Q: What is the target, and where does the binder sit on it?

A: It is a bacterial virulence factor domain-containing protein. The site spans a helical surface, neighbouring strands and nearby loops. Nothing here is measured: both the structures and the effects on binding are computed predictions.

Q: The target sequence is: MAHYQVLYWDDIPTQVKAWDEFDEAKVQLDPVFMERVDARAQKEGKIDSASYLGAFKWSDPQEREGEADDVADELKLELEAKYL

The starting binder is this nanobody: QVQLVESGGGLVQPGGSLRLSCAASGSISSVSVMGWYRQAPGKQRELVAHITDYGSAYYADSVKGRFTISRDNAKNTVYLQMNSLKPEDTAVYYCNEMYLEDSGPGSTNPVIYESWGQGTQVTVSS

Numbering runs sequentially along each chain, with no antibody scheme. How do the two meet?

A: The binder's CDR1 and CDR2 loops mostly face the helical surface, including target D38, S49 and Y52. CDR3 reaches from there across the strands to target Q5, K17 and W58. Each variant is compared with the parent, meaning the best design so far.

Q: Is the M98E variant worse at binding than the parent?

A: Yes, it is predicted to be worse. In CDR3, M98 rests against target S49 and A50. Glutamate trades that packing for a hydrogen bond to S49, while binder H50 loses its own bond to that serine and binder T52 loses contact with target D38. A charge here seems to unsettle the surrounding network, so M98 stays.

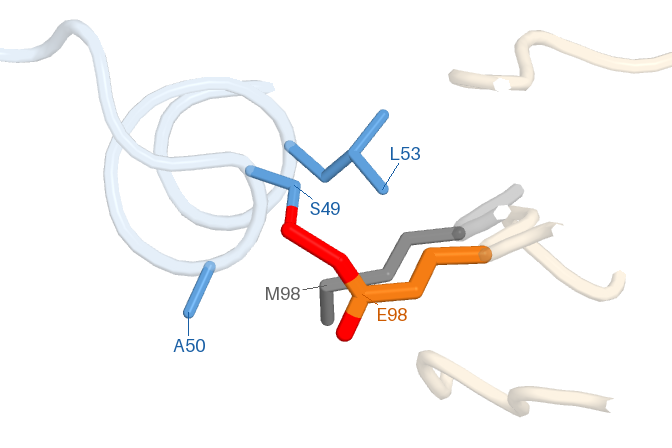
M98E beside target S49, A50 and L53, with the old side chain gray, the new one orange and target residues blue. Dashes in these pictures mark polar contacts in a single prediction; the text goes by what most predictions agree on, which may be fewer bonds.

Q: Does G106N improve binding, or is it a liability?

A: Neither; it is predicted to be neutral. This CDR3 position hydrogen-bonds to target Q5 through its backbone, which asparagine does just as glycine does. The added side chain gains no contact, and the parent keeps glycine.

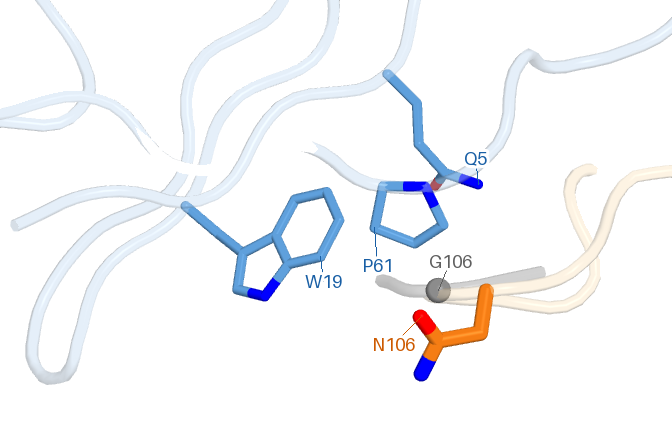
G106N with target Q5, W19 and P61.

Q: Would the L100Y variant bind the target less well than the parent?

A: Yes, less well, by prediction. L100 in CDR3 lies against the hydrophobic target residues L53 and F56. Tyrosine keeps F56 and reaches target L7, but gives up L53. Leucine probably fits this patch better than a longer ring with a polar tip, and it is retained.

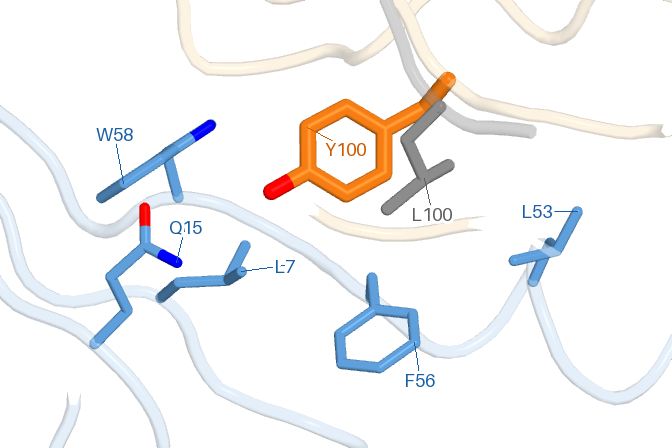
L100Y among target L7, Q15, L53, F56 and W58.

Q: Does L100D make this nanobody a weaker binder?

A: Yes, far weaker in the prediction. Where leucine meets target L53 and F56, aspartate yields no reliable placement, so its contacts cannot be described. A short, charged side chain is plausibly a much poorer partner for this greasy surface than even tyrosine. The replacement is dropped.

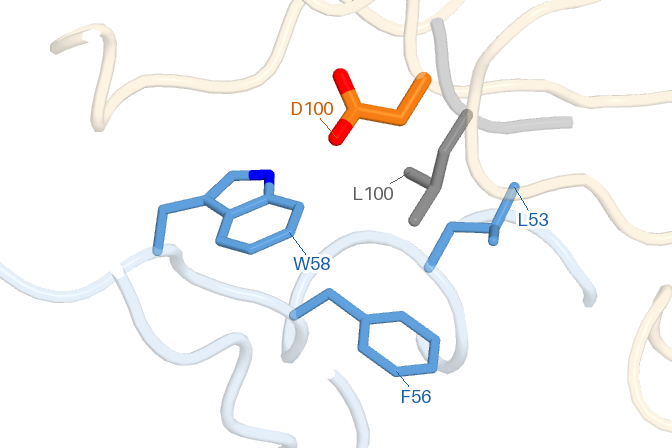
L100D with target L53, F56 and W58.

Q: Is binding better after T108S, or not?

A: Not better; predicted binding is about unchanged. T108 in CDR3 shares a backbone-to-backbone hydrogen bond with target W58, whereas serine only grazes that residue. The contacts do not explain why losing the bond costs so little. Threonine remains.

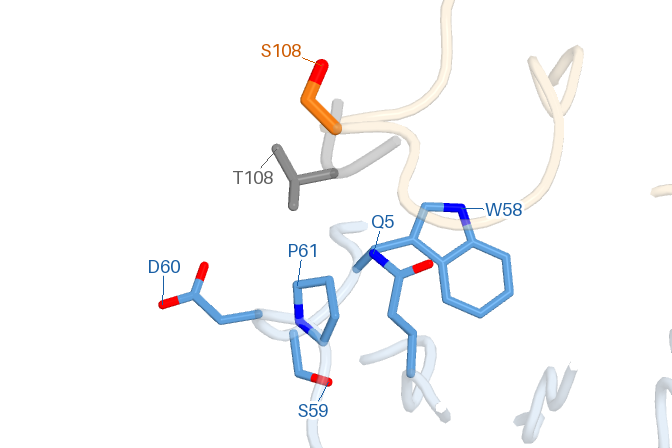
T108S near target Q5, W58, S59, D60 and P61.

Q: Is the Y113E variant a worse binder than the parent?

A: No, they are predicted to be comparable. Neither residue at this CDR3 position has a lasting contact with the target, which may be why so different a side chain is tolerated. Binder T52 stops packing against target D38 without evident cost. The parent stands.

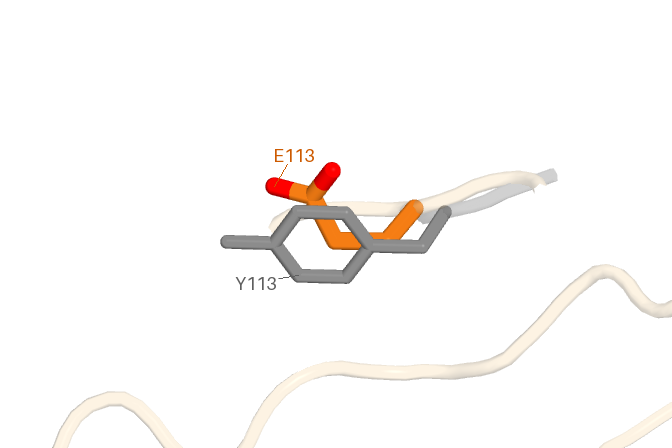
Y113E, with no target residue close enough to be drawn.

Q: Does H50E help binding, or is it a liability?

A: It is a predicted liability. H50 in CDR2 hydrogen-bonds to the target's I47 backbone and to S49, and leans on D48. Glutamate keeps only the S49 bond. Binder T52 also loses its hold on target D38, and binder S56 its packing there. Another negative charge may be unwelcome near the target's aspartates, so histidine stays.

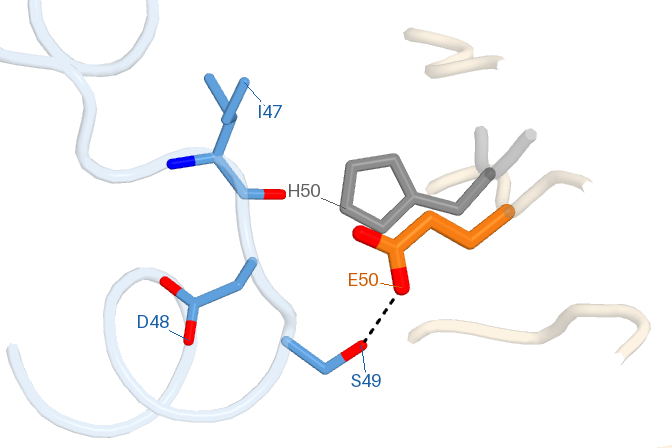
H50E beside target I47, D48 and S49.

Q: Would the I112F variant bind less well than the parent?

A: Yes, it is expected to bind far less well. I112 in CDR3 sits against target L53, while phenylalanine merely brushes target G54. Binder M98 picks up contact with L53, and binder H50 loses its bond to target S49. The ring apparently cannot use isoleucine's space and disturbs the fit nearby. It is not kept.

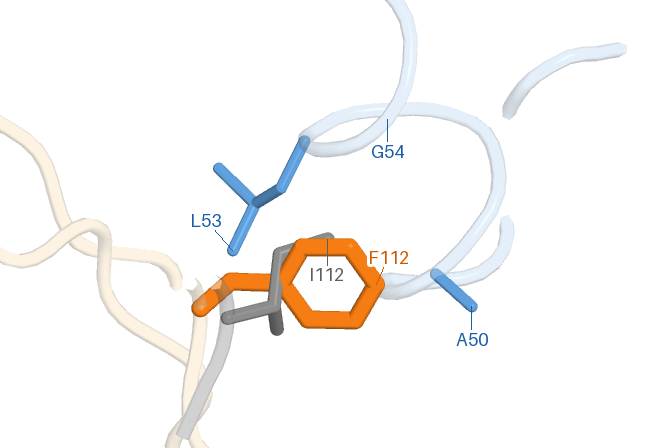
I112F with target A50, L53 and G54.

Q: Is binding better after S56T, G104P and T108I together?

A: Better, yes, as predicted. In CDR2, T56 preserves serine's hydrogen bond and packing with target D38 and adds packing against target Q42. In CDR3, P104 only skims target K17, losing glycine's backbone bond, while I108 retains the backbone bond to target W58. Extra packing or a loop stiffened by proline could help, but this variant cannot separate them. All three replacements enter the new parent.

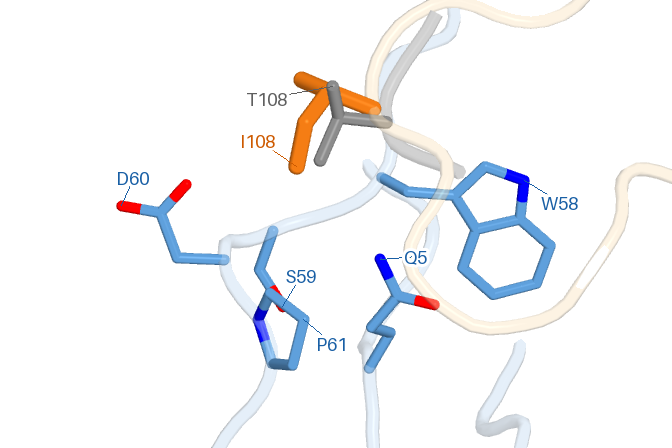
T108I near target Q5, W58, S59, D60 and P61.

Q: Is the variant with Y58F, D102K and N109V worse at binding than that parent?

A: Yes, it is modelled as worse. F58 in CDR2 keeps tyrosine's contact with target I47 and adds target Q42. Binder position 109 is only marginally in touch with target K57 either way. Binder D102 forms a salt bridge with target K26, despite lying near the like-charged target E24, and lysine makes no stable contact. The lost bridge is a plausible cause, though it is not isolated. None of the three is carried forward.

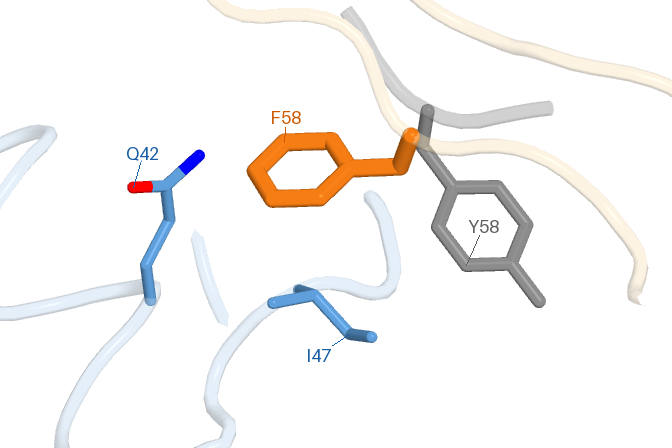
Y58F beside target Q42 and I47.

Q: Does Y54A improve binding, or does it hurt?

A: It improves predicted binding. In the parent, Y54 of CDR2 hydrogen-bonds to target Q28 and rests on target M34. Alanine gives up the bond but still touches M34. The contacts alone do not explain the gain; perhaps a small side chain lets the loop settle more easily against the helix. A54 joins the parent.

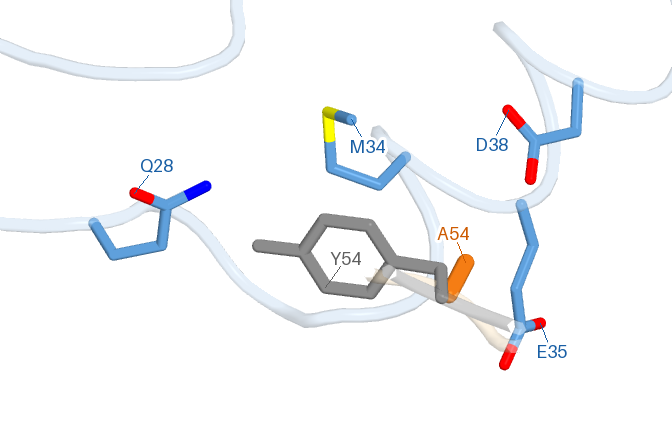
Y54A with target Q28, M34, E35 and D38.

Q: Would a variant combining Y58F, M98E and I108T bind less well?

A: Yes, less well in the prediction. Binder position 58 still meets target I47, and position 108 keeps its backbone bond to target W58. E98 again exchanges packing on target S49 and A50 for a bond to S49, and binder H50 again loses its own. Since M98E is unfavourable alone, it is the likeliest cause. The parent is unchanged.

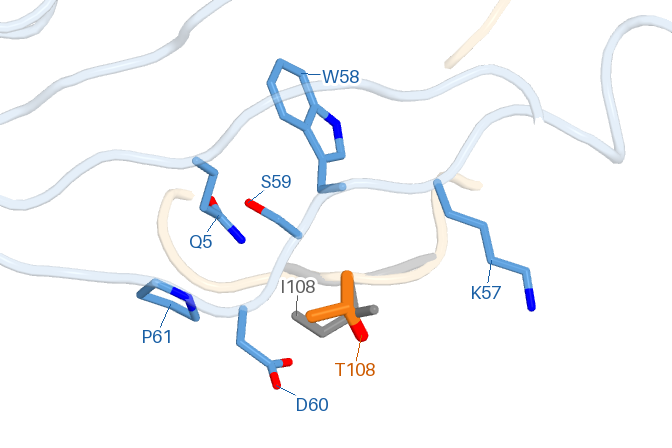
I108T, one of the combined replacements, near target Q5, K57, W58 and D60.

Q: Does I108T alone make the nanobody a weaker binder?

A: No, computed binding is essentially unchanged. Both residues make the same backbone bond to target W58. This suggests that the earlier gain from three replacements owes more to S56T, G104P or both than to T108I. The parent keeps I108.

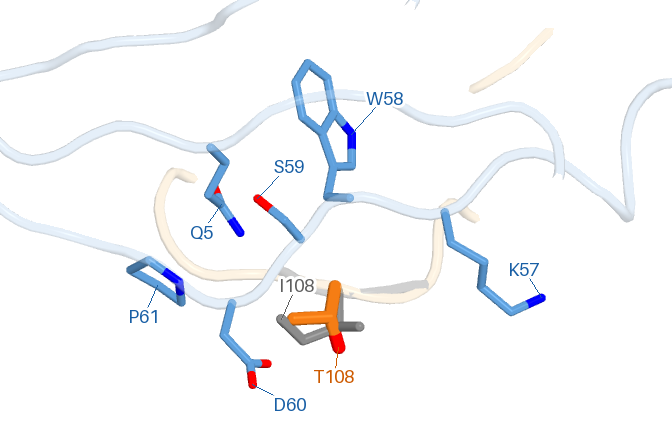
I108T with target Q5, K57, W58, S59, D60 and P61.

Q: Is binding better after V33Q, or not?

A: It is not; the prediction is worse. V33 in CDR1 nestles against target S49, Y52 and L53. Glutamine keeps the first two and adds a hydrogen bond to S49, but loses L53. The polar bond seemingly cannot repay the lost hydrophobic contact, so valine stays.

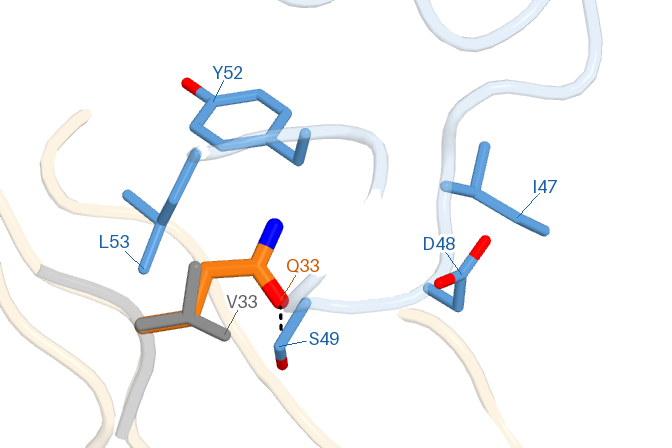
V33Q among target I47, D48, S49, Y52 and L53.

Q: Is the S103L variant worse at binding than the parent?

A: No, the predictions are comparable. This CDR3 position bonds to target K17 through its backbone with either side chain, which probably explains the tolerance. Binder P110 loses its packing against target W58 with no clear penalty. Serine is retained.

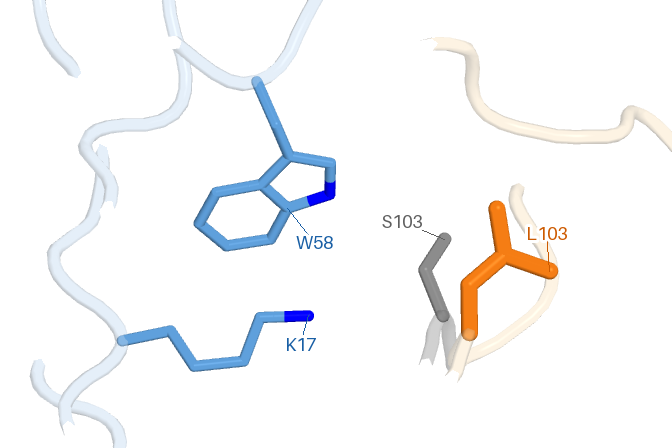
S103L near target K17 and W58.

Q: Does S107T improve binding, or is it a liability?

A: It improves binding in the prediction, and is carried forward. Serine and threonine both bond to target Q5 through the CDR3 backbone, and binder P110 loses its packing against target K57. The contacts therefore leave the gain unexplained, although threonine's branched side chain might favour the loop's bound shape.

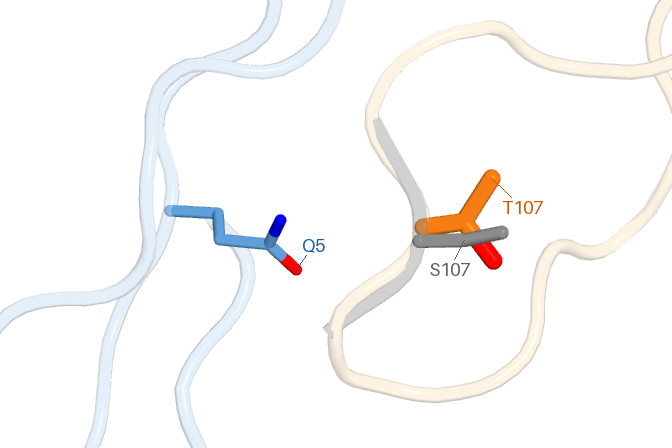
S107T beside target Q5.

Q: Which design comes out best overall?

A: The one carrying Y54A, S56T, G104P, S107T and T108I. It is predicted to bind far better than the starting nanobody, with a confidently modelled interface.

Its sequence is: QVQLVESGGGLVQPGGSLRLSCAASGSISSVSVMGWYRQAPGKQRELVAHITDAGTAYYADSVKGRFTISRDNAKNTVYLQMNSLKPEDTAVYYCNEMYLEDSPPGTINPVIYESWGQGTQVTVSS

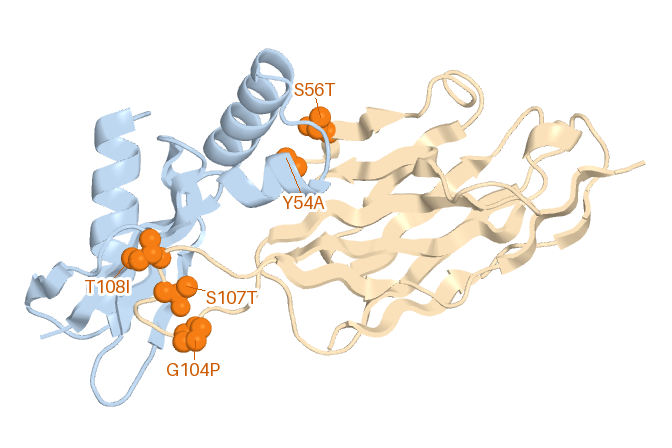
The whole final complex, with the target pale blue, the binder pale orange and the side chains that differ from the start as orange spheres.

Q: What does this target want from a binder?

A: The predictions favour aliphatic side chains on the patch formed by target S49, A50, Y52, L53 and F56, supplied by binder V33, M98, L100 and I112. Target L53 looks central, since the replacements at binder 33, 100 and 112 that lose it all fare worse. Beside that patch, they favour binder H50 bonding to target I47 and S49, threonines at 52 and 56 bonding to target D38, and a small residue at 54 against target M34.

Along the strands, CDR3 holds target Q5, K17 and W58 largely through its backbone. Binder positions 103, 106 and 108 tolerate the replacements tried, while 107 does better with threonine than serine. Binder D102 is probably worth keeping for its salt bridge to target K26.

The predictions argue against acidic residues at binder 50, 98 and 100, aromatic rings at 100 and 112, and trading hydrophobic packing at 33 or 98 for a hydrogen bond to target S49.